The binder covers a surface of a SpoVG family protein, from the bacterial candidate phyla, that is built mainly of β-strands and their connecting loops. Hydrophobic side chains lie exposed on the strands, with polar groups among them and charged residues around the margins.

The target sequence is: MISYISEIQIIPVKPKAGIIAFASFVLNKDLFLGSIAVVTRPTGGFRLLYPTHKSGTKNFSIYHPINKKCAQEIENVIIKKFEEVMTHDRYSCYDPS

The starting design, a helical minibinder of 80 residues, is: ESERERRQRREFNRLMREFYEEFQAEVEPDEESERMLRRFMGAMEREFEAFMRVGRRSDRSFRYFLAIQRTTFDLWMELQ

Co-folded model of the target and the binder:
């Protein structure tokens, strides 16, 4: 089964604690998934952190991919879109005001 | 645009105004912060339009969508 990923949105943030953006997308035209953090790796490149909820001393995943191939596909398309957005935003923000 | 869609748009706009007011209450105004807020708001609007293009736009689905928006804003605010 091949996942269909669409409507990718990237929300840049002021970099802090390795987080540089949030992302959202629609899976198979059925499921809106958001609050994904785009994080820098210490070795370079980027990875995704899926949203969690803290309850007491435990940290619970709100959702995450359970299929490695699907997880990699999501990461690839989100990172590609992130790079596109950052290139466009840098160009669009050329005004030194 | 149906009556449901108009109501959902009003609710979305209300949430965006809440985000703006919370931002103003928590973050010192400067050009960079306001620019980042405008970029955040633009992204939220694009997510709303994506929601309206796909899936079922039931009130239940819309409430879950708004909850995601709130979660994202709260996390984003912790980074400002």
């Amino acid at each position: 089964m091949i996942s269909y990923i669409s409507e990718i949105q990237i929300i840049p943030v002021k970099p802090k604690a390795g987080i540089i953006a949030f992302a959202s997308f629609v899976l198979n035209k059925d499921l809106f998934l958001g609050s994904i953090a785009v994080v820098t790796r210490p070795t370079g490149g980027f990875r995704l952190l899926y949203p969690t909820h803290k309850s007491g001393t435990k940290n619970f995943s709100i959702y995450h991919p359970i299929n490695k191939k699907c997880a990699q596909e999501i990461e690839n398309v989100i990172i590609k879109k992130f790079e596109e957005v950052m290139t466009h935003d840098r160009y669009s923000c050329y005004d030194p005001s | 645009e149906s009556e449901r869609e108009r109501r959902q748009r009003r609710e979305f706009n209300r949430l965006m105004r809440e985000f703006y007011e919370e931002f103003q209450a928590e973050v010192e105004p400067d050009e960079e912060s306001e620019r980042m807020l405008r970029r955040f708001m633009g992204a939220m609007e694009r997510e709303f339009e994506a929601f309206m293009r796909v899936g079922r736009r039931s009130d239940r689905s819309f409430r879950y969508f708004l909850a995601i928006q709130r979660t994202t804003f709260d996390l984003w605010m912790e980074l400002q």

The binder's second helix runs over target Val13, Pro12, Ile11, Gln9 and Glu7. The following loop meets target Val26, and the third helix returns across target Phe32 and Phe22 toward Lys16. All structures and binding effects described here are computed, and none is an experimental finding. Each candidate is made by editing the best binder so far, called the parent sequence, and is compared with it.

The first candidate combines E47D, R60E and I68S. Binder Glu47 hydrogen-bonds to target Ser24 and lies against Gln9 and Phe32, binder Ile68 covers target Phe32 and Gly34, and binder Arg60 has no lasting contact. With these edits applied, predicted binding is reduced. No reliable bound arrangement emerges, possibly because shortening two side chains leaves target Phe32 less well covered.

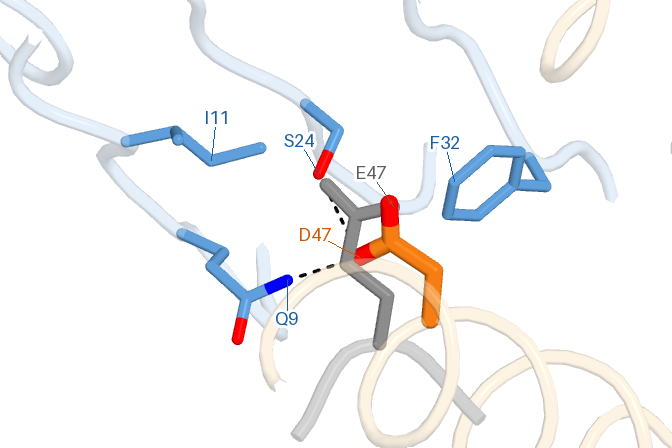
E47D is shown with target Gln9, Ile11, Ser24 and Phe32, with the old side chain in gray, the new one in orange and target residues in blue. Throughout, dashed lines are the polar contacts of just the one model drawn; the text goes by what most predictions agree on, which may be fewer bonds.

Another candidate carries R35E, A50D and T72Y. Binder Arg35 has no regular partner, Ala50 rests against target Glu7, and binder Thr72 meets target Phe22. Judged against the parent sequence, the modelled hold on the target is far looser, and the binder's position becomes uncertain. An aspartate could repel target Glu7 and a tyrosine could crowd target Phe22, but the two effects cannot be separated.

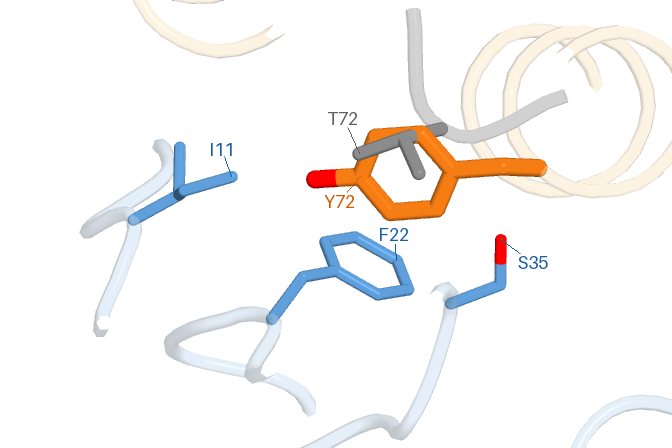
T72Y is shown beside target Ile11, Phe22 and Ser35.

The single edit E78Y replaces a third-helix glutamate that forms a backbone hydrogen bond with target Lys16. After this edit, the binder is expected to bind much as before. The tyrosine only grazes that lysine, which suggests that the original bond contributes little. Binder Ile68 gains a contact with target Ser35, but the edit is not retained.

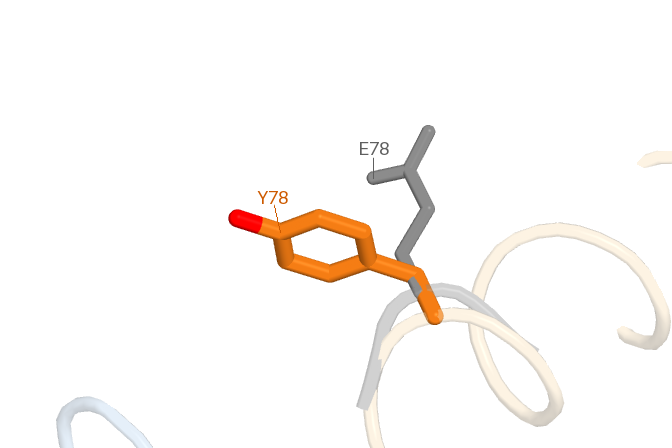
E78Y is shown with no target residue near enough to be drawn.

F40E changes a second-helix phenylalanine that sits on target Ile11. This edit greatly weakens predicted affinity and leaves no well-defined complex. Because it is made alone, the loss belongs to binder position 40. A carboxylate probably cannot replace the ring's nonpolar contact, and would be costly to strip of water beside an isoleucine.

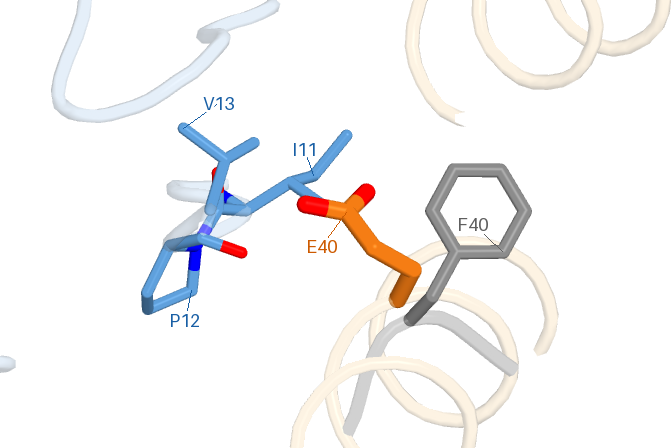
F40E is laid onto the parent's pose, beside target Ile11, Pro12 and Val13.

R39Q, T72D and W76F are made together. Binder Arg39 touches target Pro12 and forms a salt bridge with Asp89, while binder Thr72 and Trp76 contact target Phe22 and Val13, respectively. The combination yields a far looser binder in the prediction, with no dependable placement. A charge next to the ring of target Phe22 is a plausible cause, although the smaller aromatic at binder position 76 may contribute.

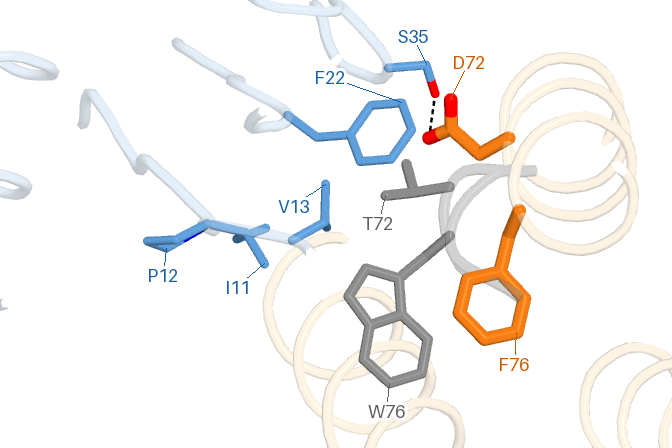
T72D and W76F are shown with target Ile11, Pro12, Val13, Phe22 and Ser35.

The next candidate contains R53N, T72N and L75Y. Binder Arg53 pairs with target Glu7, and binder Thr72 and Leu75 both lean on target Phe22. Following these edits, computed binding is sharply reduced, and new contacts cannot be assigned. Removing a salt bridge while altering two neighbors of the same aromatic ring may disturb both ends of the interface.

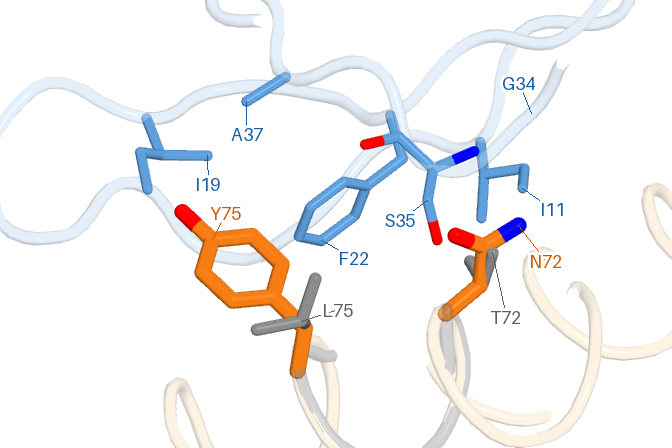
T72N and L75Y are laid onto the parent's pose, near target residues including Ile19, Phe22 and Ser35.

G55R alters the binder's loop, where glycine makes only glancing contact with target Lys29. With G55R applied, predicted binding is greatly enhanced. The arginine forms a salt bridge with target Asp30, and its backbone hydrogen-bonds to that of target Lys29. These interactions probably fasten the loop at the edge of the site, outweighing the reduced contact of binder Met44 with target Ile11. G55R is carried forward into the parent sequence.

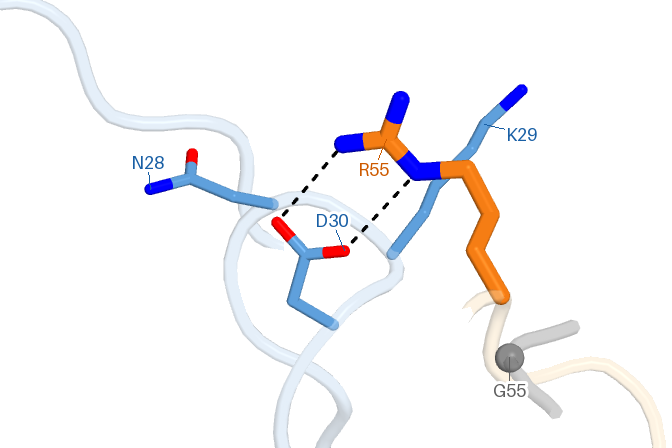
G55R is shown with target Asn28, Lys29 and Asp30.

On this background come A50L, F65W and E78P. Binder Ala50 adjoins target Glu7, binder Phe65 lies on target Phe32, and binder Glu78 has its backbone bond to target Lys16. Relative to the parent sequence, this candidate's predicted hold is much looser, and it finds no clear position. The larger side chains may not fit, and proline, which lacks an amide hydrogen, may distort the end of the third helix.

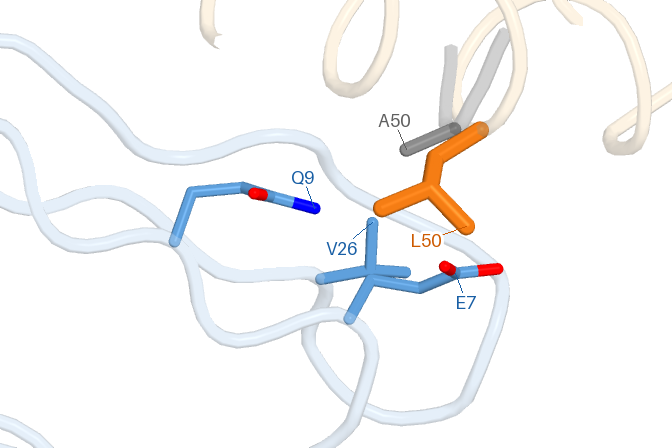
A50L is laid onto the parent's pose, beside target Glu7, Gln9 and Val26.

M44A, V54E and Y64L form another candidate. Binder Val54 rests on target Val26 and Asp30, whereas binder Met44 merely brushes target Ile11 and binder Tyr64 skims target Phe32, Leu33 and Tyr63. After these edits, the binder is expected to bind far more loosely. Its geometry is unresolved, but a glutamate at binder position 54 would plausibly suit neither the nonpolar valine nor the acidic aspartate opposite it.

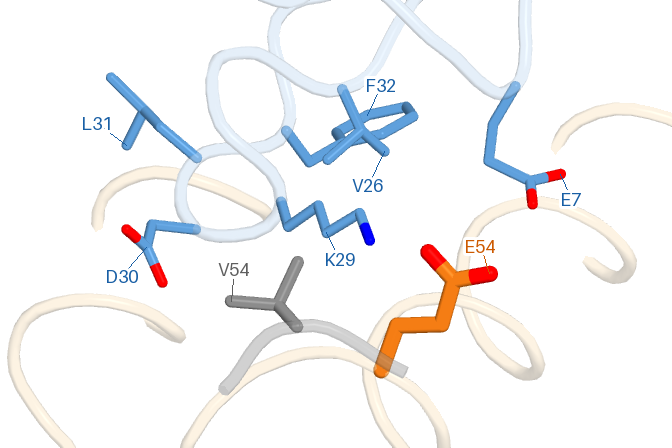
V54E is shown among target residues including Glu7, Val26, Lys29 and Asp30.

R35N, M36F and R39S all fall in the second helix. Binder Arg35 has no stable contact, Met36 touches target Val13, and binder Arg39 engages target Pro12 and Asp89. Together the edits leave predicted affinity about as it is. The phenylalanine spreads over target Pro12, Val13 and Lys14, while neither the asparagine nor the serine keeps a partner. Binder Glu32, Met44 and Ile68 also gain interactions with target Lys14, Ile11 and Ser35, respectively. Either these gains offset the lost salt bridge or none matters much, and the parent sequence stands.

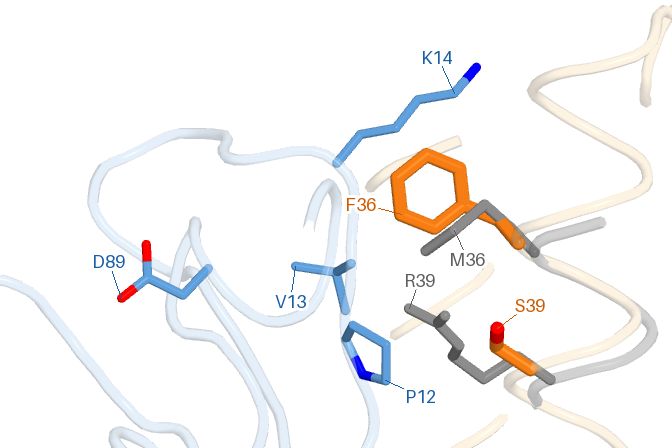
M36F and R39S are shown with target Pro12, Val13, Lys14 and Asp89.

A further candidate joins R55N, T71Q and W76L. Binder Arg55 bonds to target Lys29 and Asp30, binder Thr71 just reaches target Ser35, and binder Trp76 now lies against target Phe22. Applied to this binder, the edits yield a far looser predicted complex of uncertain arrangement. Asparagine cannot supply the loop's salt bridge, and leucine offers less surface than tryptophan, so several losses may add up.

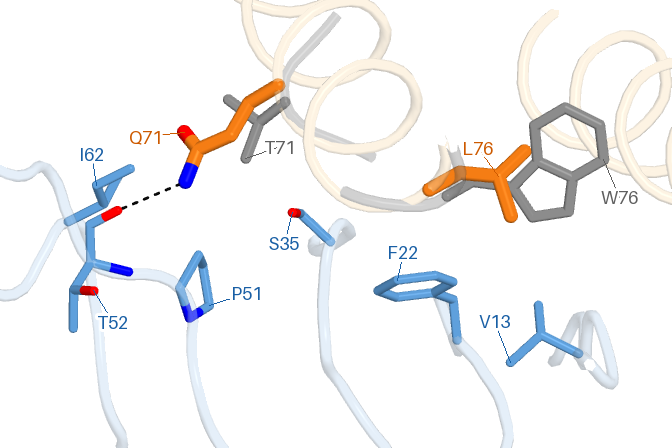
W76L and T71Q are shown with target residues including Val13, Phe22 and Ser35.

R39Q is now made alone, at the arginine that contacts target Pro12 and Asp89. Following this edit, modelled binding is essentially unaltered. The glutamine loses the salt bridge and scarcely reaches the proline, so this ion pair appears dispensable. The earlier loss with R39Q, T72D and W76F therefore more likely arises from the other two edits. The parent sequence keeps its arginine.

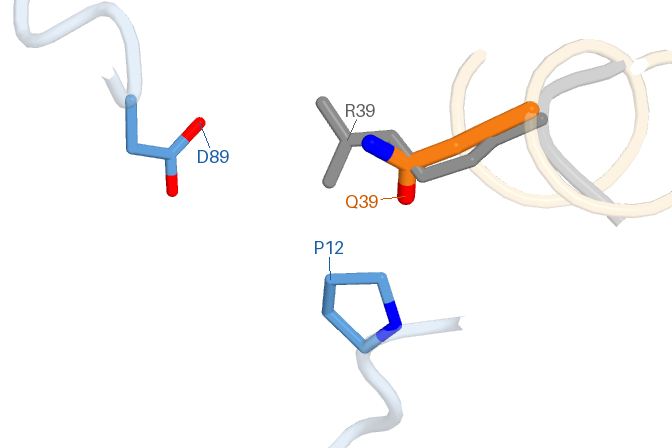
R39Q is shown with target Pro12 and Asp89.

The next edits are F40M, F51V and R56Q. Binder Phe40 covers target Ile11, while binder Phe51 and Arg56 lightly touch target Phe32 and Asp30, respectively. With these applied, computed binding is greatly reduced. The methionine still meets target Ile11, the valine settles on target Phe32, and the glutamine has no steady partner. Although binder Glu32, Met36 and Met44 gain contacts, binder Val54 leaves target Val26 and Asp30, and binder Arg55 loses its backbone bond to target Lys29. This loosening of the loop may explain the result, though it cannot be traced to one edit.

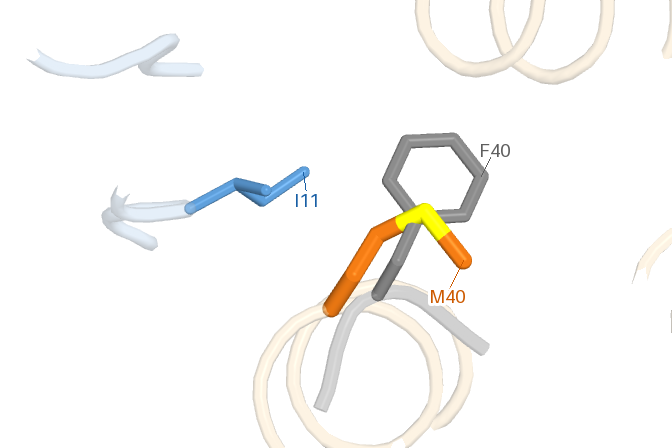
F40M is shown against target Ile11.

R55Y replaces only the loop arginine that bonds to the backbone of target Lys29 and pairs with Asp30. Compared with the parent sequence, the predicted hold is far looser, and no trustworthy pose remains. Tyrosine is large but uncharged, so the benefit of arginine probably depends on its positive charge and flexible reach more than on its bulk.

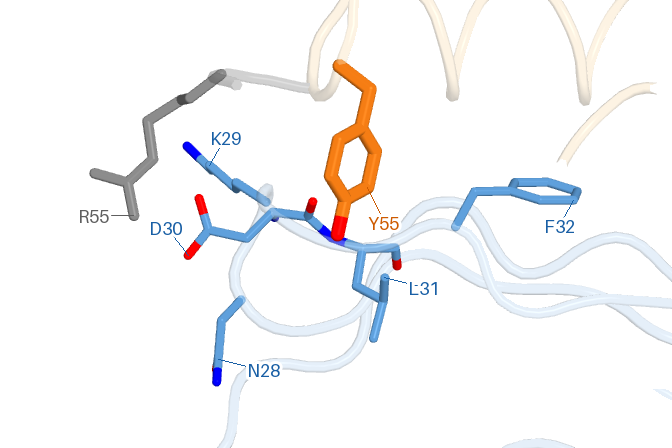
R55Y is laid onto the parent's pose, beside target residues Asn28 through Phe32.

R53I, Y64V and T71N are then combined. Binder Arg53 forms the salt bridge to target Glu7, binder Tyr64 brushes target Phe32, Leu33 and Tyr63, and binder Thr71 grazes target Ser35. After these edits, the binder is predicted to bind much more loosely. The isoleucine still touches target Glu7 but cannot pair with its charge, the valine loses contact, and the asparagine hydrogen-bonds to target Ser35. Binder Arg39 also loses its bridge to target Asp89. Since that bridge appears dispensable, the changes at binder positions 53 and 64 are the likelier causes.

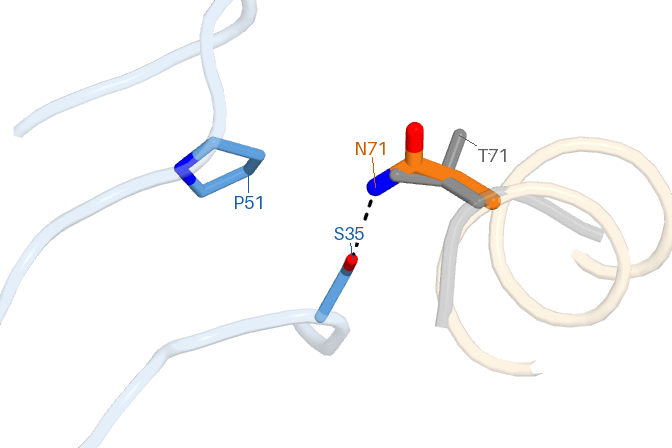
T71N is shown with target Ser35 and Pro51.

Another candidate brings together A43V, V54L and I68L. Binder Ala43 sits on target Ile11, binder Val54 on target Val26 and Asp30, and binder Ile68 on target Phe32, Gly34 and Ser35. These edits improve predicted affinity and are carried forward. The new valine additionally reaches target Gln9, and the loop leucine reaches target Lys29. Binder Leu68 stays on target Phe32 and Gly34 and makes a backbone hydrogen bond to Ser35. Binder Thr71 also settles against that serine, while binder Met36 and Glu47 lose their packing against target Val13 and Ser24, respectively. Modest changes in nonpolar size and shape probably fill the interface better, although no single edit can be credited.

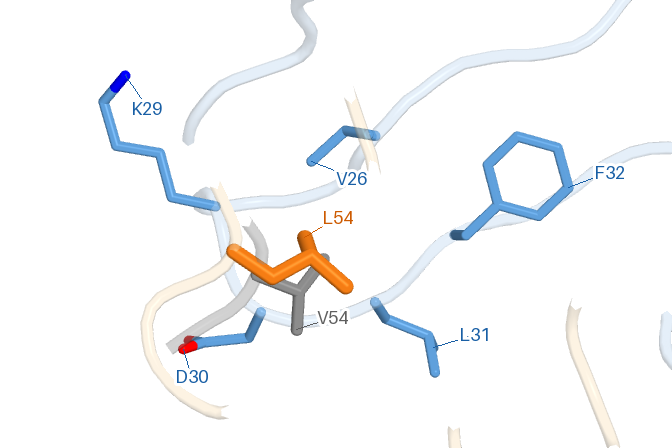
V54L is shown with target Val26, Lys29, Asp30, Leu31 and Phe32.

E47R, R53K and L68K are made on the new parent sequence. Binder Glu47 hydrogen-bonds to target Ser24 and touches Phe32, binder Arg53 pairs with target Glu7, and binder Leu68 contacts target Phe32, Gly34 and Ser35. The edits yield a binder modelled as far looser, without a settled position. Lysine could in principle preserve the salt bridge, so the likelier difficulty is placing two long, positively charged side chains around target Phe32.

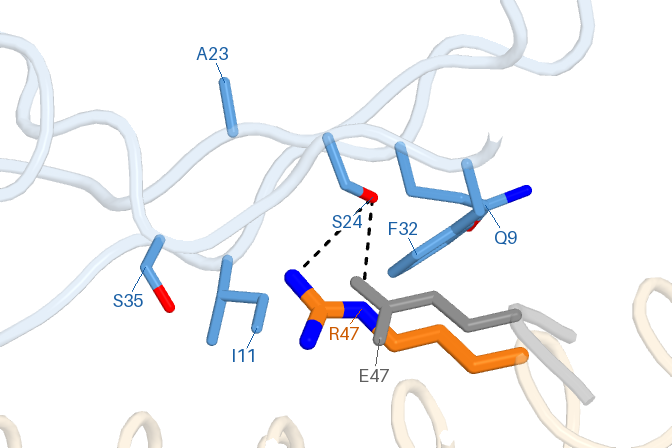
E47R is shown among target residues including Gln9, Ile11, Ser24 and Phe32.

The best design overall carries A43V, V54L, G55R and I68L. It is predicted to bind far better than the starting design, through a confidently modelled interface.

Its sequence is: ESERERRQRREFNRLMREFYEEFQAEVEPDEESERMLRRFMGVMEREFEAFMRLRRRSDRSFRYFLALQRTTFDLWMELQ

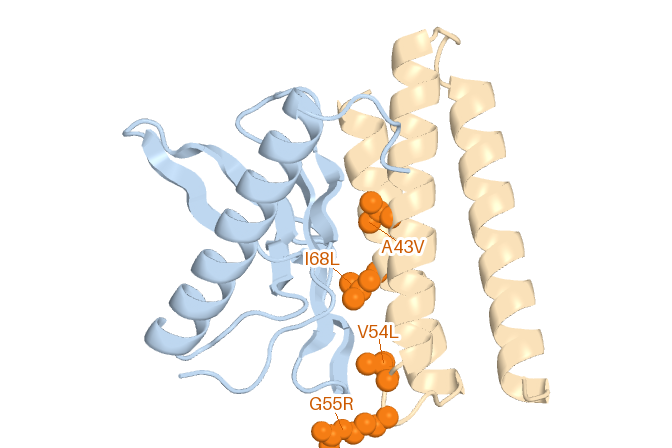
The whole final complex is shown with the target in pale blue, the binder in pale orange and the side chains changed by A43V, V54L, G55R and I68L as orange spheres.

The predictions favor a binder that covers the target's strands with closely fitted, largely nonpolar side chains. Binder Phe40 and Val43 cover target Ile11, binder Phe65 and Leu68 cover target Phe32, and binder Thr72, Leu75, Trp76 and Leu79 surround target Phe22. In the loop, they favor an aliphatic residue at binder position 54 against target Val26 and, most clearly, arginine at position 55 to engage target Lys29 and Asp30. They also support keeping binder Glu47 opposite target Ser24 and binder Arg53 opposite target Glu7, although that evidence comes only from combined edits. Binder positions 39 and 78 appear more tolerant.

The clearest changes to avoid are an acidic residue at binder position 40 and the exchange of Arg55 for a neutral residue such as tyrosine. With less certainty, the predictions also disfavor acidic side chains facing target Glu7 or Asp30, polar or charged residues at binder position 68, and bulkier or charged replacements for binder Ala50 and Thr72.